Biochemist: The target is dynein light chain from Selaginella moellendorffii: MSSSSSLSKLVRLKAADMGVTMQEHAFYCANQVLDAMDKLHCKRVAWTLKKEFDKAYGPAWHCIVGTSFGSYVTHSVGGFLYFSIGKVSVLLFQTAVELIEHH

The starting minibinder is: EEITKDFGDEIVIIDRRGNRAVVFLKERRPDGAALPIGLAIITLDENGEPVVTLRPPPKLSPRQRRLFREAIREAIERLRARQ

A model of the two together, with the target as the first chain:
């Protein structure tokens, strides 16, 4: 369970299929983007996490951020993280990308 | 491939996946927990040149900055070595 020593906000892990270093990446990124905003903008948090994880770990990542939602998703092995940080819950997961050759 | 280097008060992690790498700098707290204080993502562009995206805290010590820069440099070397 990740706790908040360098993070300004309390993180509570809810479910994961993801390596610990990658989980800590998500917590760090989420905390920084939340700390930078003066009002909560859930879509901006989701966009930032998705873009960062695509860059760091390859596509295709998806992210949902909100105070209350239900979800059920299929994800790649090692590409699933569900946690809360401050007042929001974050679902971050990866799906496979099939390379399509263009003619 | 994940590489961990423990410098006592700092821990460096280099996590390479294909043509991408993530570098973490962590600081060991008095209670023993090691927490992230800096992060960099390194990718290679179409010309093979490194592109570094930083998420550093504004206040790394001189030692911490040196360790972080060295870790980024090593990550770049590893990406270019194709191993």
């Amino acid at each position: 369970m990740s706790s908040s020593s360098s993070l300004s906000k309390l993180v509570r892990l809810k479910a994961a299929d993801m390596g610990v270093t990658m989980q800590e990446h998500a917590f760090y990124c989420a905390n920084q983007v939340l700390d930078a905003m003066d009002k909560l903008h859930c879509k901006r948090v989701a966009w930032t996490l998705k873009k960062e994880f695509d860059k760091a770990y390859g596509p295709a990542w998806h992210c949902i951020v909100g105070t209350s939602f239900g979800s059920y998703v299929t994800h790649s092995v090692g590409g699933f993280l569900y946690f809360s940080i401050g007042k929001v819950s974050v679902l971050l997961f990866q799906t496979a990308v099939e390379l399509i050759e263009h003619h | 491939e994940e590489i961990t280097k423990d410098f006592g008060d700092e821990i460096v992690i280099i996590d390479r996946r294909g043509n991408r790498a993530v570098v973490f700098l962590k600081e060991r707290r008095p209670d023993g927990a090691a927490l992230p204080i800096g992060l960099a993502i390194i990718t290679l562009d179409e010309n093979g040149e490194p592109v570094v995206t930083l998420r550093p805290p504004p206040k790394l010590s001189p030692r911490q900055r040196r360790l972080f820069r060295e870790a980024i440099r090593e990550a770049i070397e590893r990406l270019r070595a194709r191993q």

Structural biologist: Every structure and effect here comes from computer prediction, and none has been confirmed by experiment.

Biochemist: What does the first step, R20L+G38Y in the binder, do?

Structural biologist: Predicted affinity is far lower, with no reliable docking. On strand 3, R20 hydrogen-bonds to the target's K55 backbone and lies against its A56, Y57 and G58. Leucine cannot make that side-chain bond, while tyrosine adds bulk where strand 4's G38 grazes the target's Y28. Either swap could be responsible.

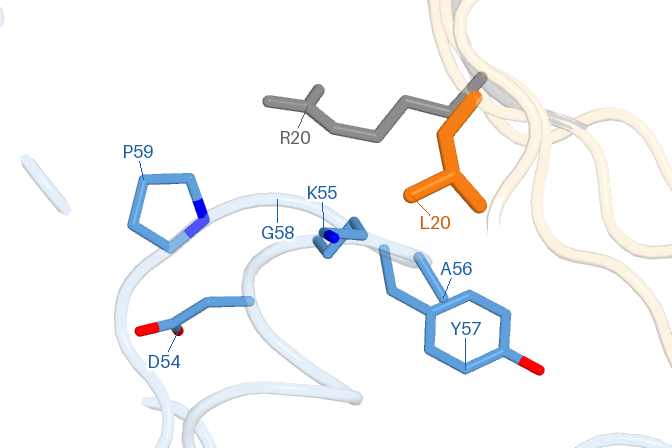
R20L near target K55, A56, Y57 and G58, with the old side chain gray, the new one orange and target residues blue. Each close-up shows one of several predicted models, with close polar atoms joined by dashes; some don't hold up in repeat predictions, and the text doesn't count them.

Biochemist: How about F24Q+R55S?

Structural biologist: Much lower predicted affinity, and the placement becomes uncertain. Strand 3's F24 rests on the target's T21 and H25. Strand 5's R55 forms a salt bridge with target E52 and a backbone hydrogen bond with target Y28. The pair gives up both an aromatic face and a charge partner.

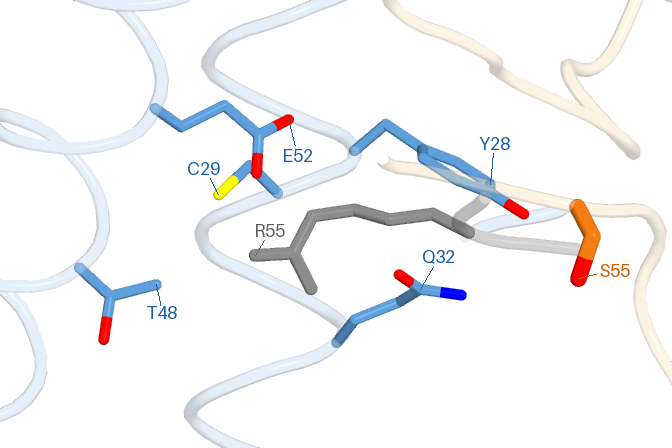
R55S near target Y28, C29 and E52.

Biochemist: And R29Y+R55G?

Structural biologist: Again predicted affinity is far lower, without a dependable complex. R29, on strand 3, has no lasting target contact, so I suspect the loss of R55's salt bridge, though glycine could also loosen its strand.

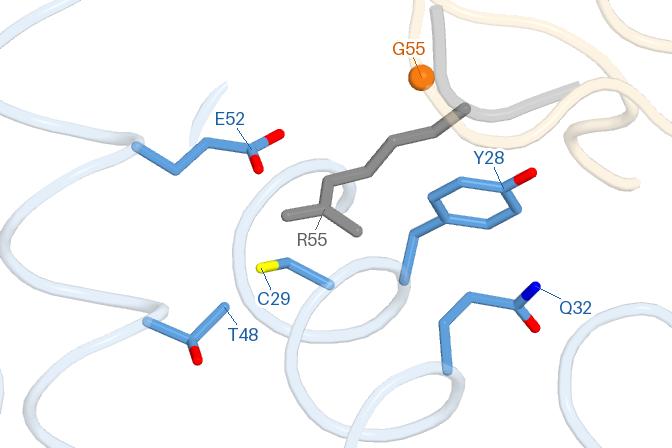
R55G near target Y28, C29 and E52.

Biochemist: What happens with P36I+A71G?

Structural biologist: Predicted affinity is higher, and this becomes the working design. On strand 4, P36 touches the target's Y28 and makes a backbone hydrogen bond with its S6. Isoleucine gives up that bond but packs against both E24 and Y28 of the target, while binder V22 loses touch with target H25. Broader packing may explain the gain, but A71G, in the helix and out of contact, could contribute.

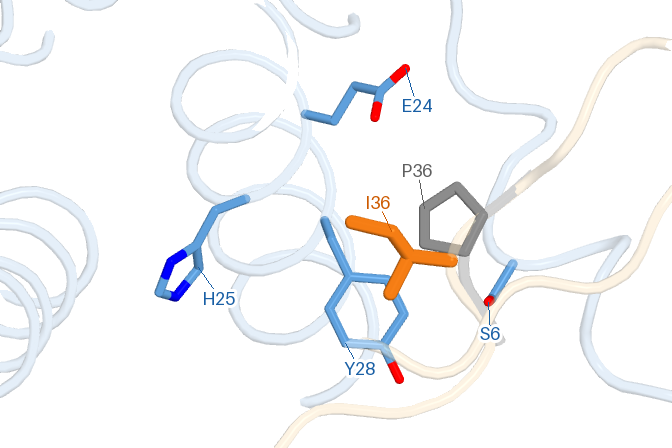
P36I near target S6, E24 and Y28.

Biochemist: What about E70R alone?

Structural biologist: It leaves predicted affinity far lower and the docking unresolved. E70 sits in the binder's helix with no stable target contact, so the contacts don't explain this charge reversal's effect.

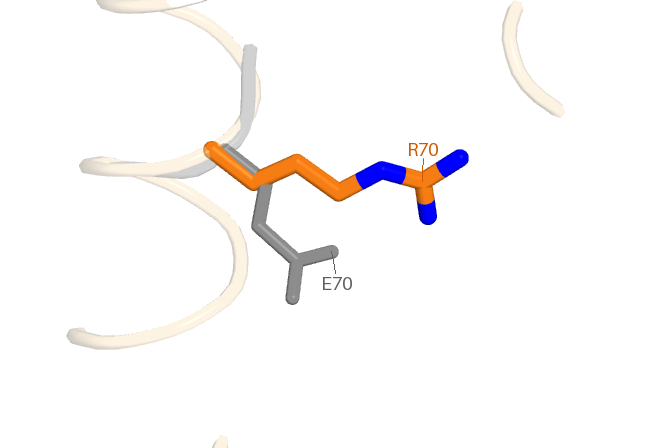
E70R, with no target residue close enough to draw.

Biochemist: Next, V22A+G38D?

Structural biologist: No convincing complex forms, and predicted affinity is much lower. Strand 3's V22 nestles against the target's A56 and Y57. Alanine offers less hydrophobic surface, and aspartate brings a charge close to target Y28. Both could hurt.

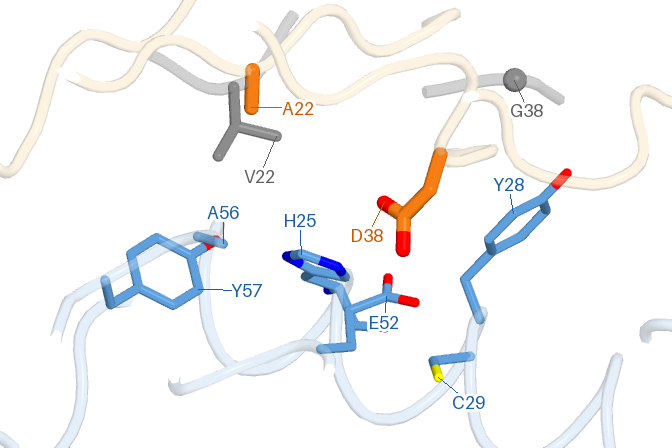
V22A+G38D near target Y28, A56 and Y57.

Biochemist: How does K26N+K59R fare?

Structural biologist: Predicted affinity is far lower, with no trustworthy placement. K26, on strand 3, pairs with the target's E24, a salt bridge that neutral asparagine cannot make. That seems the likelier cause, since K59R keeps its charge in a loop without persistent target contact.

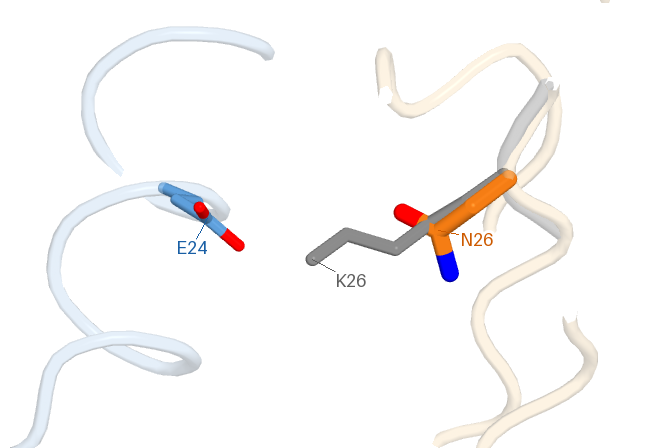
K26N near target E24.

Biochemist: And R20L+L39V?

Structural biologist: This pair also has much lower predicted affinity and no clear docking. R20's hydrogen bond to the target backbone is again forfeited. Strand 4's L39 lies against target H25 and Y28, which the shorter valine may struggle to reach.

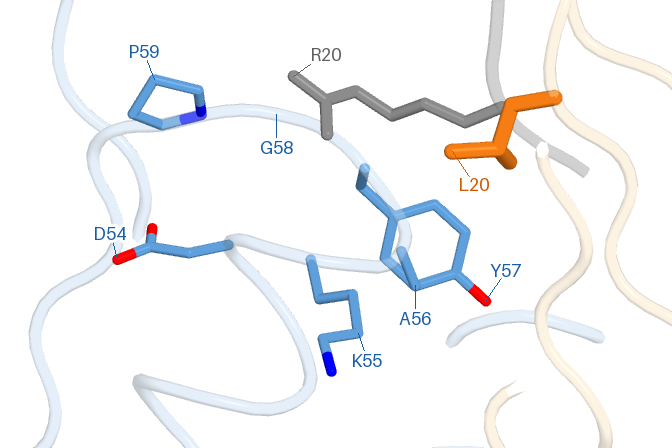
R20L near target K55, Y57 and G58.

Biochemist: What comes of R17L+L39I?

Structural biologist: Far lower predicted affinity, with the binder's position in doubt. Strand 2's R17 leans on the target's Y57, and leucine is shorter and uncharged. Isoleucine keeps L39's size but branches nearer the backbone, as valine does, which might fit poorly against target H25 and Y28. Neither swap is isolated.

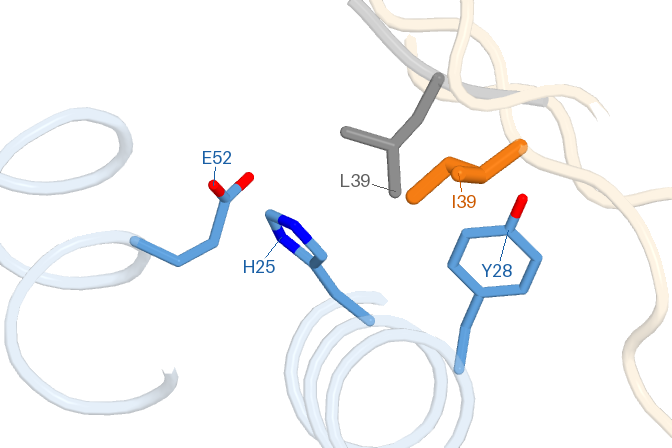
L39I near target H25 and Y28.

Biochemist: What about R20V+R55M?

Structural biologist: Predicted affinity is much lower, and no reliable arrangement emerges. Methionine is long but cannot pair with the target's E52 as R55 does, and valine cannot reproduce R20's hydrogen bond. Hydrophobic side chains seem poor substitutes for at least one of these arginines.

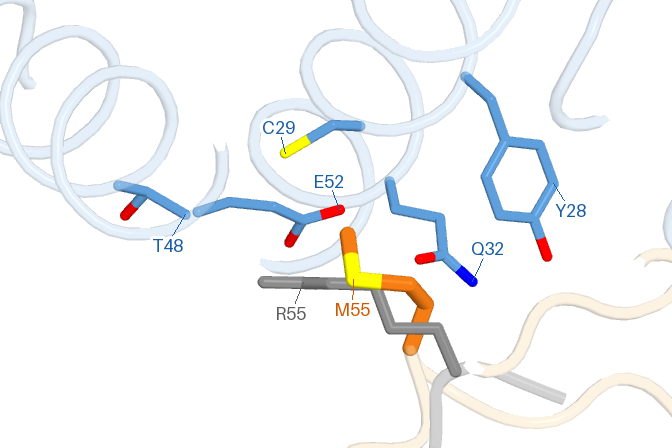
R55M near target Y28 and E52.

Biochemist: And F24Y+R55W?

Structural biologist: Here too predicted affinity is far lower, and the binder shifts. Tyrosine keeps F24's packing on target T21 and H25 and adds a hydrogen bond to target Y57. Tryptophan touches the target's C29, Q32, T48 and E52, but the salt bridge and Y28 packing are gone. The new contacts apparently don't compensate.

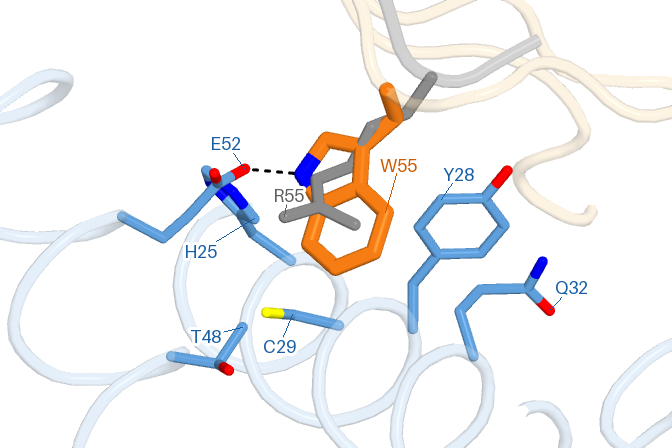
R55W near target C29, Q32, T48 and E52.

Biochemist: What does D15P do?

Structural biologist: It makes predicted affinity much lower and the docking unreliable. D15 only brushes the target's Y57, but it lies in strand 2. Proline lacks a backbone NH and restricts the chain, so it may distort the binder's sheet.

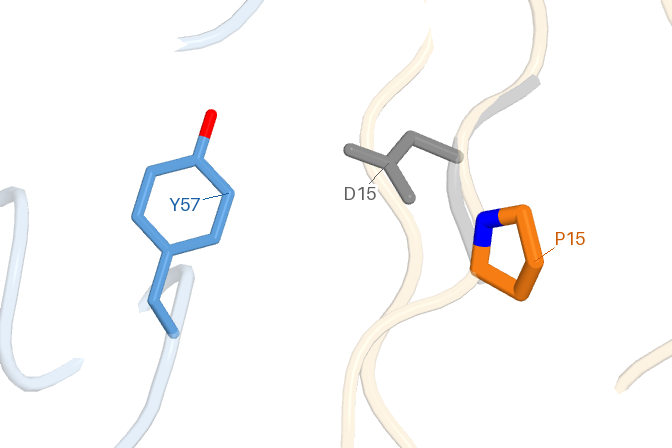
D15P near target Y57.

Biochemist: How about I37A+P57S?

Structural biologist: Predicted affinity is about unchanged, so the working design stays. Strand 4's I37 makes a backbone hydrogen bond with target Y28, whereas alanine only skims that residue. Loop position 57 of the binder grazes it before and after. Neither side chain looks essential, unless their effects cancel.

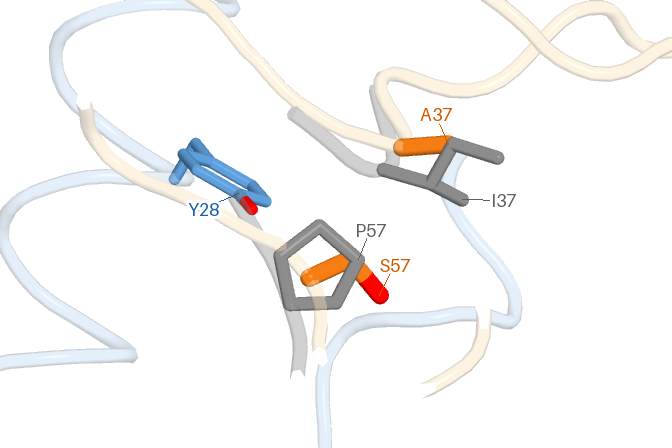
I37A+P57S near target Y28.

Biochemist: And T43I?

Structural biologist: This step gives higher predicted affinity and joins the working design. On strand 4, threonine scarcely reaches the target's K55, while isoleucine packs against it. Lysine has a long hydrocarbon stem beneath its charge, which probably suits the larger, nonpolar neighbour.

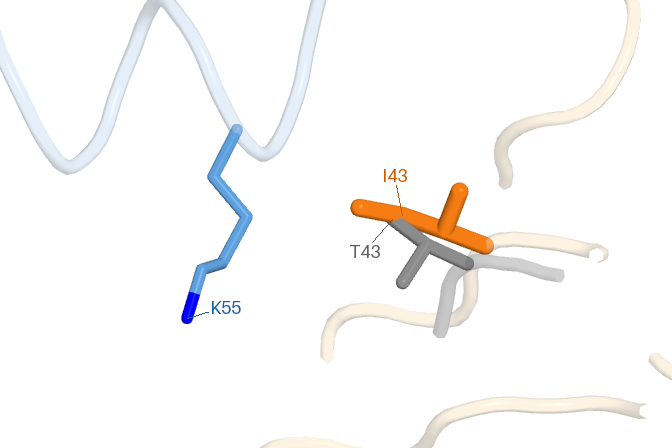
T43I near target K55.

Biochemist: What happens with L35E+E77R?

Structural biologist: Predicted affinity is lower. Strand 4's L35 rests on the target's S6, and glutamate instead contacts target S5, hydrogen-bonding to it and to the S6 backbone. Bonds to a probably flexible terminus may be worth little. However, E77R also reverses a charge in the helix, without any regular target contact, and could be the cause.

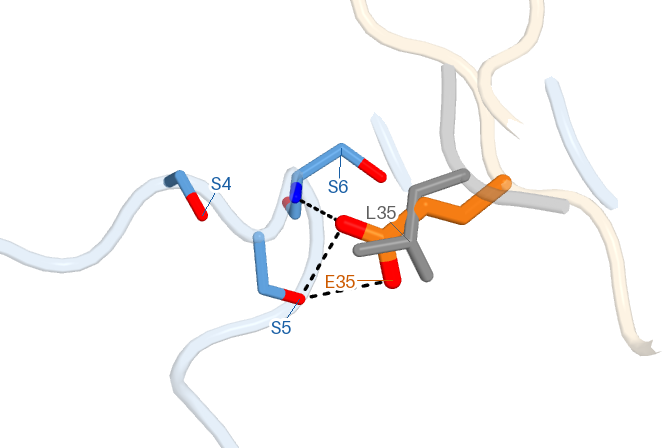
L35E near target S4, S5 and S6.

Biochemist: And R29L+E70R?

Structural biologist: The result is far lower predicted affinity, with no settled placement. Neither position holds a target contact. E70R does similar damage alone, so this says little about R29L.

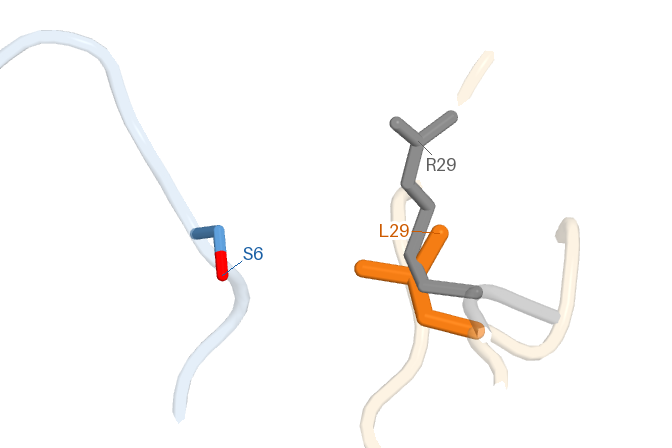
R29L near target S6.

Biochemist: What about V12I+V51T?

Structural biologist: Predicted affinity is higher, and both swaps enter the working design. Position 12 on strand 2 gains a carbon, and position 51 on strand 5 gains a hydroxyl. Neither touches the target consistently, before or after, so the contacts leave this gain unexplained.

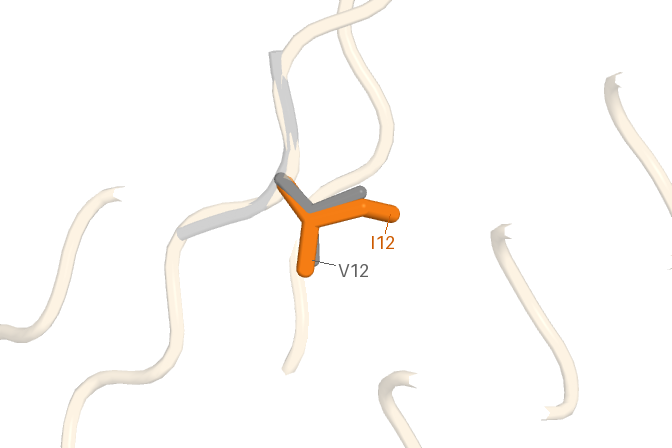
V12I, with no target residue close enough to draw.

Biochemist: How does I36V compare?

Structural biologist: Its predicted affinity is lower. Valine still meets the target's Y28 but loses isoleucine's contact with its E24. Binder I41 gains packing on target H25, and binder P56 a backbone hydrogen bond with target Q32, evidently without making up the difference. This single swap suggests that isoleucine's extra reach matters.

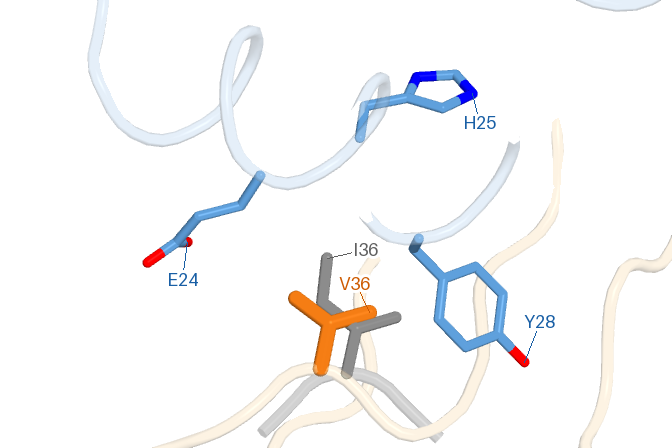
I36V near target E24, H25 and Y28.

Biochemist: Which design is best overall?

Structural biologist: The one carrying V12I+P36I+T43I+V51T+A71G, with a confidently modelled interface and far higher predicted affinity than the start. Its sequence is: EEITKDFGDEIIIIDRRGNRAVVFLKERRPDGAALIIGLAIIILDENGEPTVTLRPPPKLSPRQRRLFREGIREAIERLRARQ

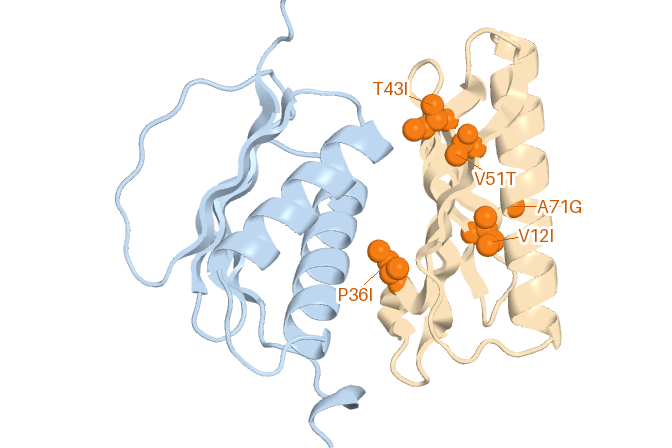
The final complex, with the target pale blue, the binder pale orange and side chains that differ from the start as orange spheres.

Biochemist: So what does this target want from a binder?

Structural biologist: The predictions favor a sheet presenting hydrophobic side chains to the target's helices. Binder F24 covers target T21 and H25, L39 covers H25 and Y28, V22 meets A56 and Y57, and I41 meets E52, K55 and A56. The clearest evidence is for isoleucine at binder positions 36, spanning target E24 and Y28, and 43, against target K55.

Around these, the favored design has long, positive side chains: K26 and R55 pair with target E24 and E52, R20 bonds to the target's K55 backbone, and R17 lies on its Y57. Polar E2 and T53 hydrogen-bond to target T21 and K55, respectively, though neither is varied here.

The predictions disfavor proline at binder position 15, arginine at 70 and valine at 36. They also argue against removing those positive charges, shrinking the hydrophobic contacts or enlarging G38, although that evidence comes only from paired swaps.